Side-chain replacements in a nanobody designed against a DUF427 protein

The target was the DUF427 domain-containing protein of Algihabitans albus: MAETKQKPRIDVVDLSETLEVLFNGEIITRSSRAKVLFEGSLPARYYVPASDVRLELLRPTATKTHCPWKGEANYFSIEVGGKVAEDAVWSYRNPIPEMTKIAGLLSFYPERVDKLHLV

The starting binder was a nanobody, numbered here sequentially along the chain: QVQLVESGGGVVQAGGSLRLSCAASGSSFRIIIMAWYRQAPGNVRRLVAAIHSKDGKTNYEDSVRGRFTISRDNAENTVSLQMNSLKPEDTAIYYCNVIYVYSSDGQLKQSWGQGTQVTVSS

A model of the two together, with the target as the first chain:
């Protein structure tokens, strides 16, 4: 939310390494097809194809956010064994045309999962 | 935190060349991606070029493609940017950026250099 009114430059680069996300003892994703999104000086964000994610552990929520430079993000909680990571995952299902390269990919807040790391 | 030291900036005439260098240092880390960004006065910082440590794949901003070359030396944890055919529009503070992990936890981290000025006069 703390972005300036000035349009930030957004760059998306393929990650060669395998990204793994863990929550409550489960591997939520283990993907060799991650992308790194760079947005000015903001923390880098990591996006993975939905097919590399254990979608059965995700619960859609009513939360939506809007970024003028990416579009509308839809959110998911992760639920494992009764433990919930609220709104820990987001996706731009229909991003603005300039951002089609992240369309439908899922990204995770590192602070809302147990680990987000390279394996 | 990984420390970054840039060098090689300066003043050059249009059409000239400069080579920027950035060395990363720290304890028990491994670099994933090294990059150069630049920031002109009144503008946001933006990616100029990036290179993956593992496979050497590169990404370039369109306006520098064919003129700038990013390269890395994994043994020395350094990244360089060879800038040829410089234009006044390339005038900016250039920042080194790395995506890295500590050996102990694999968690992705990011560090920035302090920046080095490049000035291209006509």
């Amino acid at each position: 939310m703390a972005e300036t009114k000035q349009k930030p430059r957004i760059d998306v680069v393929d990650l060669s390494e395998t990204l793994e996300v863990l929550f409550n003892g489960e591997i939520i994703t283990r993907s060799s097809r991650a992308k790194v999104l760079f947005e000015g000086s903001l923390p880098a964000r990591y996006y993975v194809p939905a097919s590399d994610v254990r979608l059965e552990l995700l619960r859609p929520t009513a939360t939506k956010t809007h970024c003028p430079w990416k579009g509308e993000a839809n959110y998911f909680s992760i639920e494992v064994g009764g433990k919930v990571a609220e709104d820990a995952v987001w996706s731009y299902r229909n991003p603005i045309p300039e951002m089609t390269k992240i369309a439908g990919l899922l990204s995770f807040y590192p602070e809302r999962v147990d680990k987000l790391h390279l394996v | 935190q990984v420390q970054l030291v840039e060098s090689g900036g300066g003043v050059v005439q249009a059409g000239g060349s400069l080579r920027l260098s950035c060395a990363a240092s720290g304890s028990s880390f491994r670099i994933i991606i090294m990059a150069w960004y630049r920031q002109a006065p009144g503008n946001v910082r933006r990616l100029v070029a990036a290179i993956h440590s593992k496979d050497g794949k590169t990404n370039y901003e369109d306006s520098v493609r064919g003129r700038f070359t990013i390269s890395r030396d994994n043994a020395e944890n350094t990244v360089s940017l060879q800038m040829n055919s410089l234009k006044p529009e390339d005038t900016a503070i250039y920042y080194c950026n790395v995506i890295y992990v500590y050996s102990s936890d694999g968690q992705l981290k990011q560090s920035w250099g302090q920046g080095t000025q490049v000035t291209v006069s006509s």

All structures and effects on binding were computed, and none was measured experimentally.

The first mutant was His52Phe/Leu108Phe/Gln110Ile. In the starting binder, His52 of CDR2 grazed target Asp14, Leu15 and Ser16, while in CDR3 Leu108 lay against target Tyr46 and Leu118, and Gln110 brushed target Leu42, Pro43 and Ala44. For this combination, binding was expected to fall sharply. The mutant could not be placed reliably on the target, and no single replacement could be blamed.

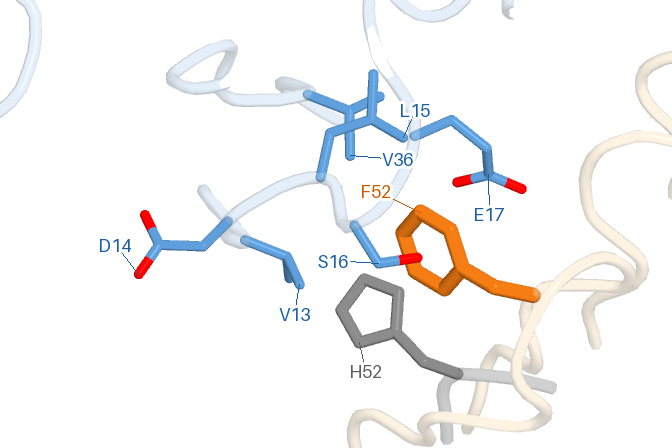
His52Phe near target residues 13 to 17 and Val36, with the old side chain gray, the new one orange and the target blue. Each close-up shows one of several predicted models, with close polar atoms joined by dashes; a bond that most other predictions lack is treated as absent in the text.

His52Phe was next made alone, altering only the residue that grazed target Asp14 to Ser16. This variant was predicted to bind worse, and the starting design remained the parent. No dependable complex emerged, but a phenyl ring, lacking hydrogen-bonding groups, may have been a poor partner for this stretch of backbone.

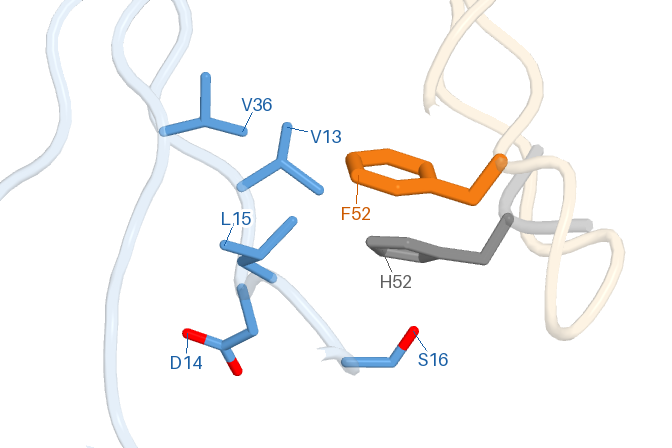
His52Phe with target Val13, Asp14, Leu15, Ser16 and Val36.

Ile99Ala shortened a CDR3 side chain that rested on target Phe38. It amounted to a predicted upgrade in binding and became the parent. Ala99 still touched Phe38, but the binder shifted. Its Lys54 reached target Glu17, and its Gly106 backbone formed hydrogen bonds with target Tyr46 and Leu116, while its Asn59, Val101 and Asp105 lost contacts. The smaller side chain may have let CDR3 settle differently against the target's strands.

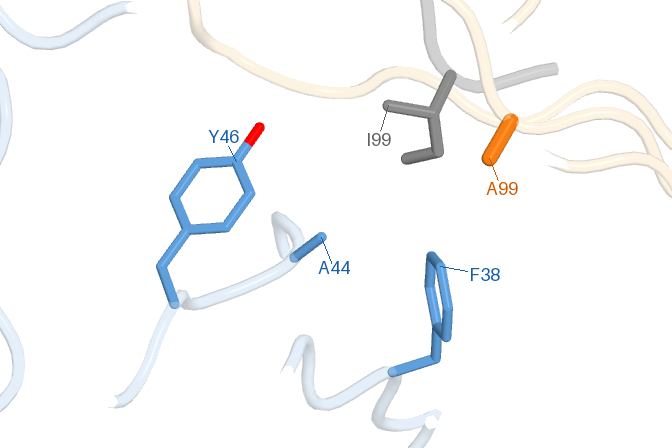
Ile99Ala with target Phe38, Ala44 and Tyr46.

Ile32Lys replaced a CDR1 residue lying against target Glu17 and Leu118. The model expected binding to hold, and the parent was retained. The binder shifted, leaving Lys32 only skimming Glu17 and removing some CDR3 contacts. The contacts did not explain why these losses cost so little.

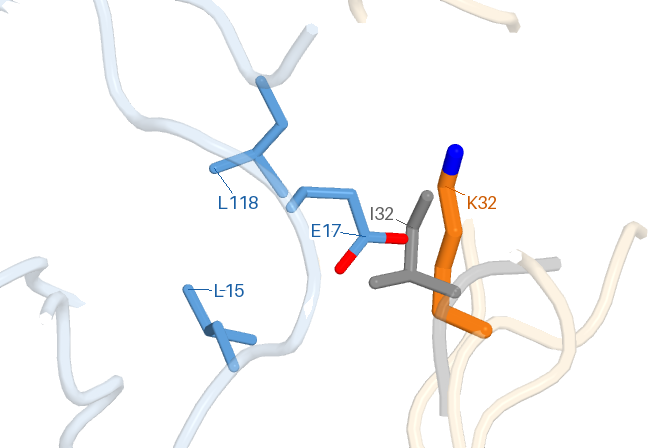
Ile32Lys with target Leu15, Glu17 and Leu118.

Ala99Phe placed an aromatic ring where the binder's alanine met target Phe38. The variant was predicted to bind far worse than the parent. It gave no reliable binding geometry, plausibly because a space that accepted alanine or isoleucine was too tight for the ring.

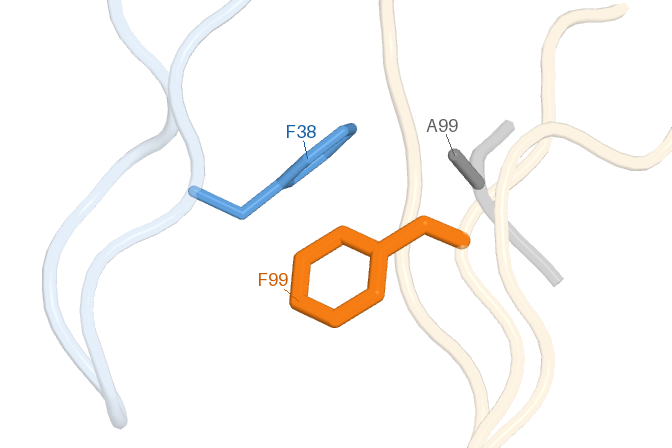
Ala99Phe with target Phe38.

Ile32Arg/His52Thr/Lys54His altered CDR1 and CDR2 together. In the parent, Ile32 touched target Glu17 and Leu118, and Lys54 also met Glu17. Binder His52 hydrogen-bonded to the backbone of target Asp14 and leaned on Leu15 and Ser16. The combination represented a large downgrade in computed binding. Without a trustworthy structure, the loss could not be divided among the replacements.

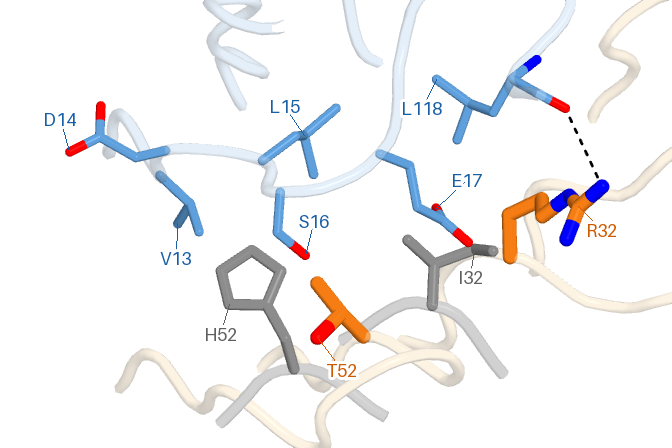
Ile32Arg and His52Thr with target residues 13 to 17 and Leu118.

Leu108Arg changed a binder leucine nestled among target Val36, Phe38, Ala44 and Tyr46. For this replacement, the model expected binding to drop steeply. The mutant's position on the target was uncertain, but burying a charged group in so hydrophobic a patch was probably costly.

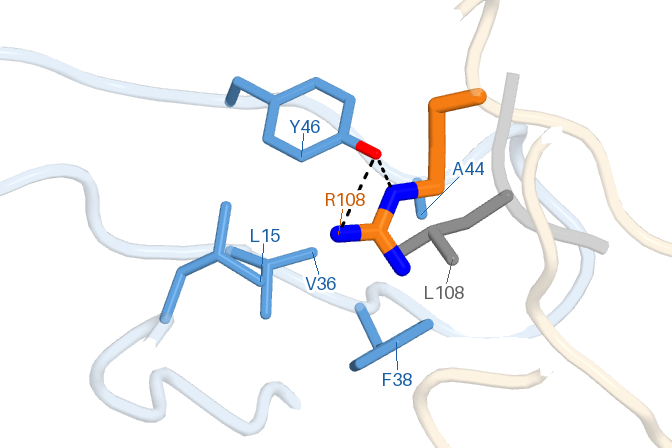
Leu108Arg with target Leu15, Val36, Phe38, Ala44 and Tyr46.

Gln107Ile exchanged a CDR3 glutamine that lay on target Pro110. The variant bound better in the prediction and was carried forward. Ile107 kept the same partner, suggesting that a hydrocarbon side chain suited the proline ring better than a polar amide.

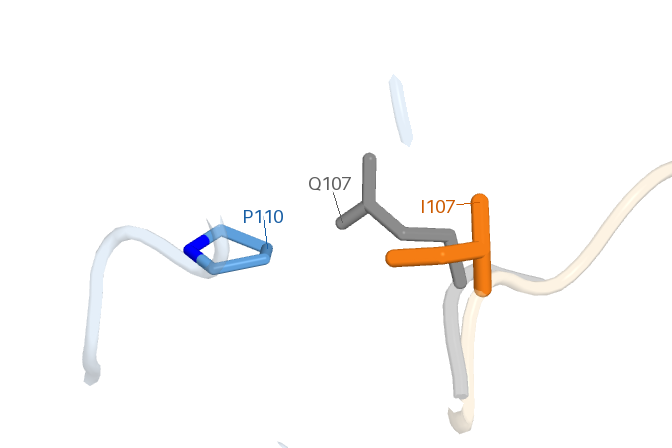
Gln107Ile with target Pro110.

Ile32Leu moved the branch point of the binder side chain touching target Glu17 and Leu118. This proved a downgrade in modelled binding. Leu32 retained Leu118 but no longer reached Glu17, so shape appeared to matter even when hydrophobicity was preserved.

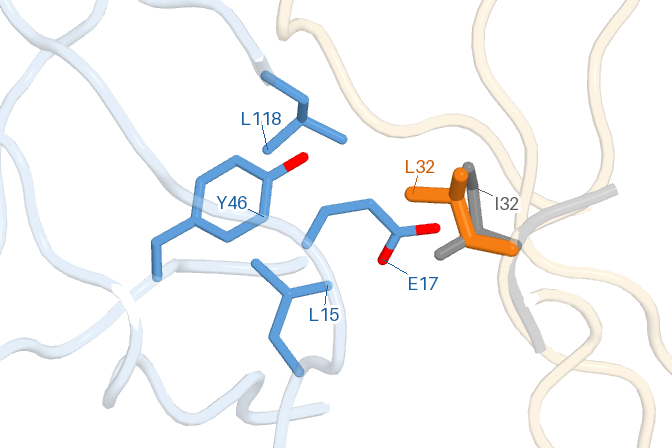
Ile32Leu with target Leu15, Glu17, Tyr46 and Leu118.

His52Gln replaced the binder histidine that bonded to the backbone of target Asp14 and rested on Leu15 and Ser16. Binding was expected to rise greatly, and this mutant became the parent. Gln52 hydrogen-bonded to the backbones of both Asp14 and Ser16 while staying against Ser16. Its flexible amide, offering both donor and acceptor, probably matched the exposed peptide groups better than a rigid ring could.

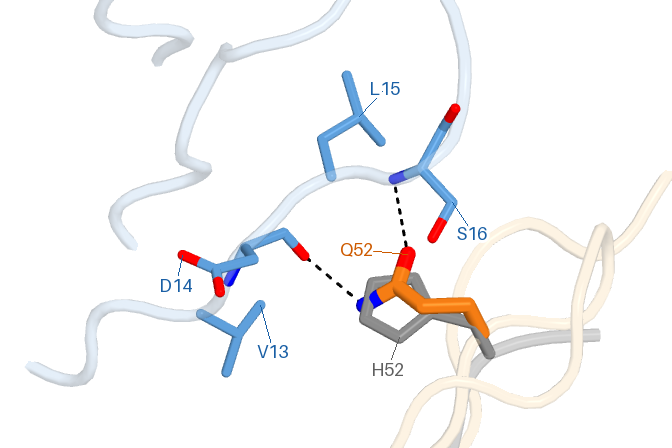
His52Gln with target Val13, Asp14, Leu15 and Ser16.

Met34Pro/Ala99Ile/Gly106Lys followed. Binder Met34 had no persistent target contact, Ala99 touched target Phe38, and the Gly106 backbone bonded to target Tyr46 and Leu116. The variant was predicted to bind better, and all three replacements were kept.

The binder shifted again, with Ile99 on Phe38 and Pro34 still lacking a lasting contact. Lys106 lay against target Leu118 and paired with it backbone to backbone. Binder Arg45, Leu47 and Gln52 gained interactions with target Ser41, Phe38 and Ser16, respectively, whereas Ile107 left target Pro110 and Leu108 left target Val36 and Ala44. No replacement could be credited individually, so the restored isoleucine may have helped in this setting or merely been tolerated.

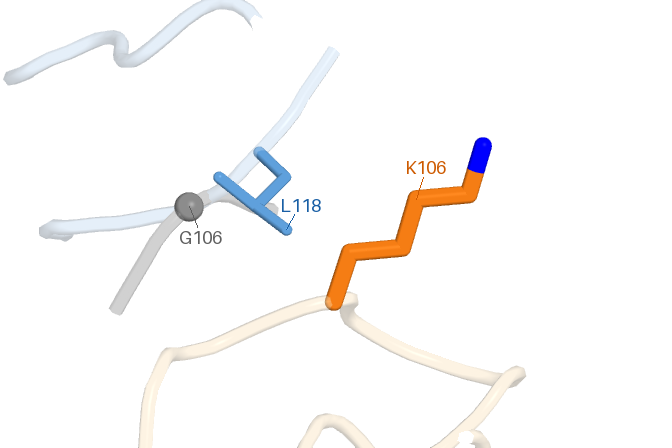
Gly106Lys with target Leu118, the previous binder superimposed on the new pose.

Gln110Val removed a CDR3 amide that hydrogen-bonded to the backbone of target Ala44. The result was a step down in predicted binding. Val110 found no steady partner, binder Arg45 left target Ser41, and binder Leu108 lost its backbone bond to target Leu116. The glutamine's hydrogen bond, which a valine side chain cannot make, may have steadied the surrounding loop.

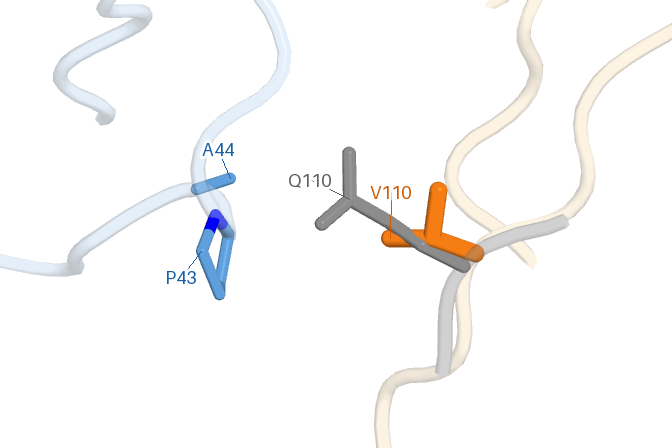
Gln110Val with target Pro43 and Ala44.

Ile33Leu/Asp55Glu/Ile107Gly changed a residue in each CDR. In the parent, Ile33 touched target Phe38, Asp55 hydrogen-bonded to target Ser16, and Ile107 lay along target Lys115. For this mutant, the model expected binding to fall a long way. Leu33 kept Phe38, but Glu55 only grazed Ser16, and Gly107 merely brushed target Leu116 and His117. Binder Leu47, Gln52 and Lys54 lost contacts, although Tyr37 and Ile99 gained some. The missing hydrogen bond and a more flexible CDR3 were possible causes, but neither was tested alone.

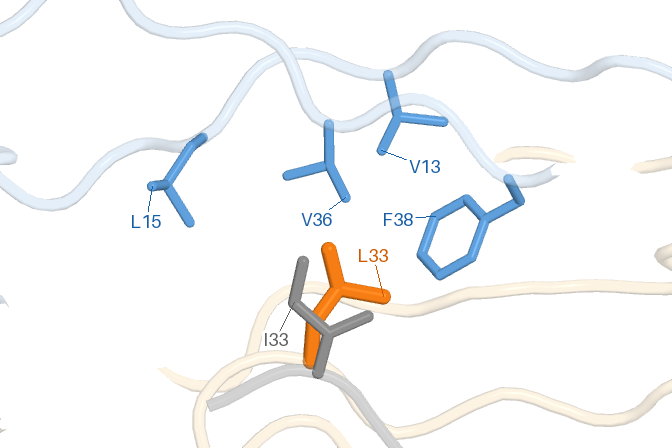
Ile33Leu with target Val13, Leu15, Val36 and Phe38.

Ile32Phe enlarged the binder residue beside target Glu17 and Leu118. The variant was computed to bind worse. Phe32 kept both partners and binder Leu108 gained target His117, but binder Arg30 lost its salt bridge to Glu17, and Ile99 and Val101 parted from target Phe38 and Leu118, respectively. The ring seemed to fit at its neighbours' expense.

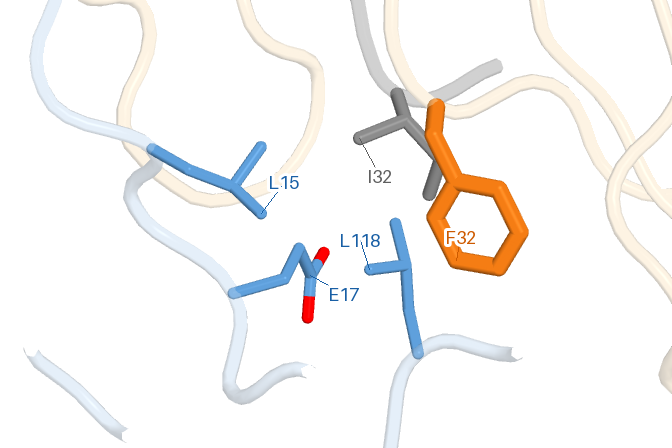
Ile32Phe with target Leu15, Glu17 and Leu118.

Leu108Lys replaced the binder leucine that now lay on target Tyr46, Leu116 and Leu118 and paired with the Leu116 backbone. It was a severe downgrade in predicted binding. Lys108 touched the same residues but lacked the backbone bond. Binder Lys106 gained target His117, but binder Arg45, Glu61 and Val101 lost contacts, and binder Arg46 approached the like charge of target Arg9. As with arginine at position 108, a charge probably suited the hydrophobic surface poorly.

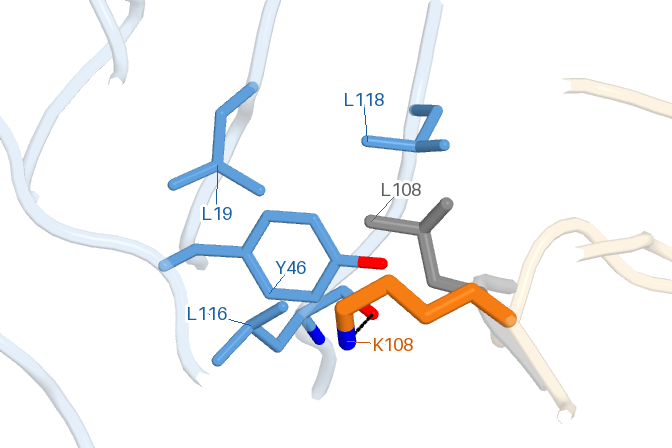
Leu108Lys with target Leu19, Tyr46, Leu116 and Leu118.

The best design overall was Met34Pro/His52Gln/Gly106Lys/Gln107Ile, which had a confidently modelled interface and was predicted to bind far better than the starting nanobody: QVQLVESGGGVVQAGGSLRLSCAASGSSFRIIIPAWYRQAPGNVRRLVAAIQSKDGKTNYEDSVRGRFTISRDNAENTVSLQMNSLKPEDTAIYYCNVIYVYSSDKILKQSWGQGTQVTVSS

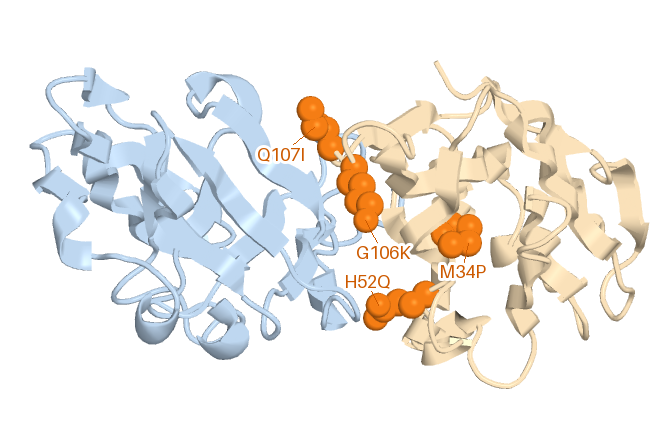
The final complex, with the target pale blue, the binder pale orange and side chains differing from the start as orange spheres.

Taken together, the predictions favored a binder that met the target's exposed backbone with polar groups and its hydrophobic strand surface with aliphatic ones. Glutamine was preferred at binder position 52, facing target Asp14 and Ser16, and at position 110, facing target Ala44. Leucine suited binder position 108, against target Tyr46, Leu116 and Leu118. Isoleucine improved on glutamine at binder position 107 and was never bettered at 32, while position 99 accepted alanine or isoleucine beside target Phe38. The best model also joined binder Arg30 to target Glu17, binder Asp55 to target Ser16, and the CDR3 backbone to target Leu116 and Leu118, although these contributions were not isolated. On the binder, the predictions disfavored a positive charge at 108, phenylalanine at 32, 52 or 99, leucine at 32 and valine at 110.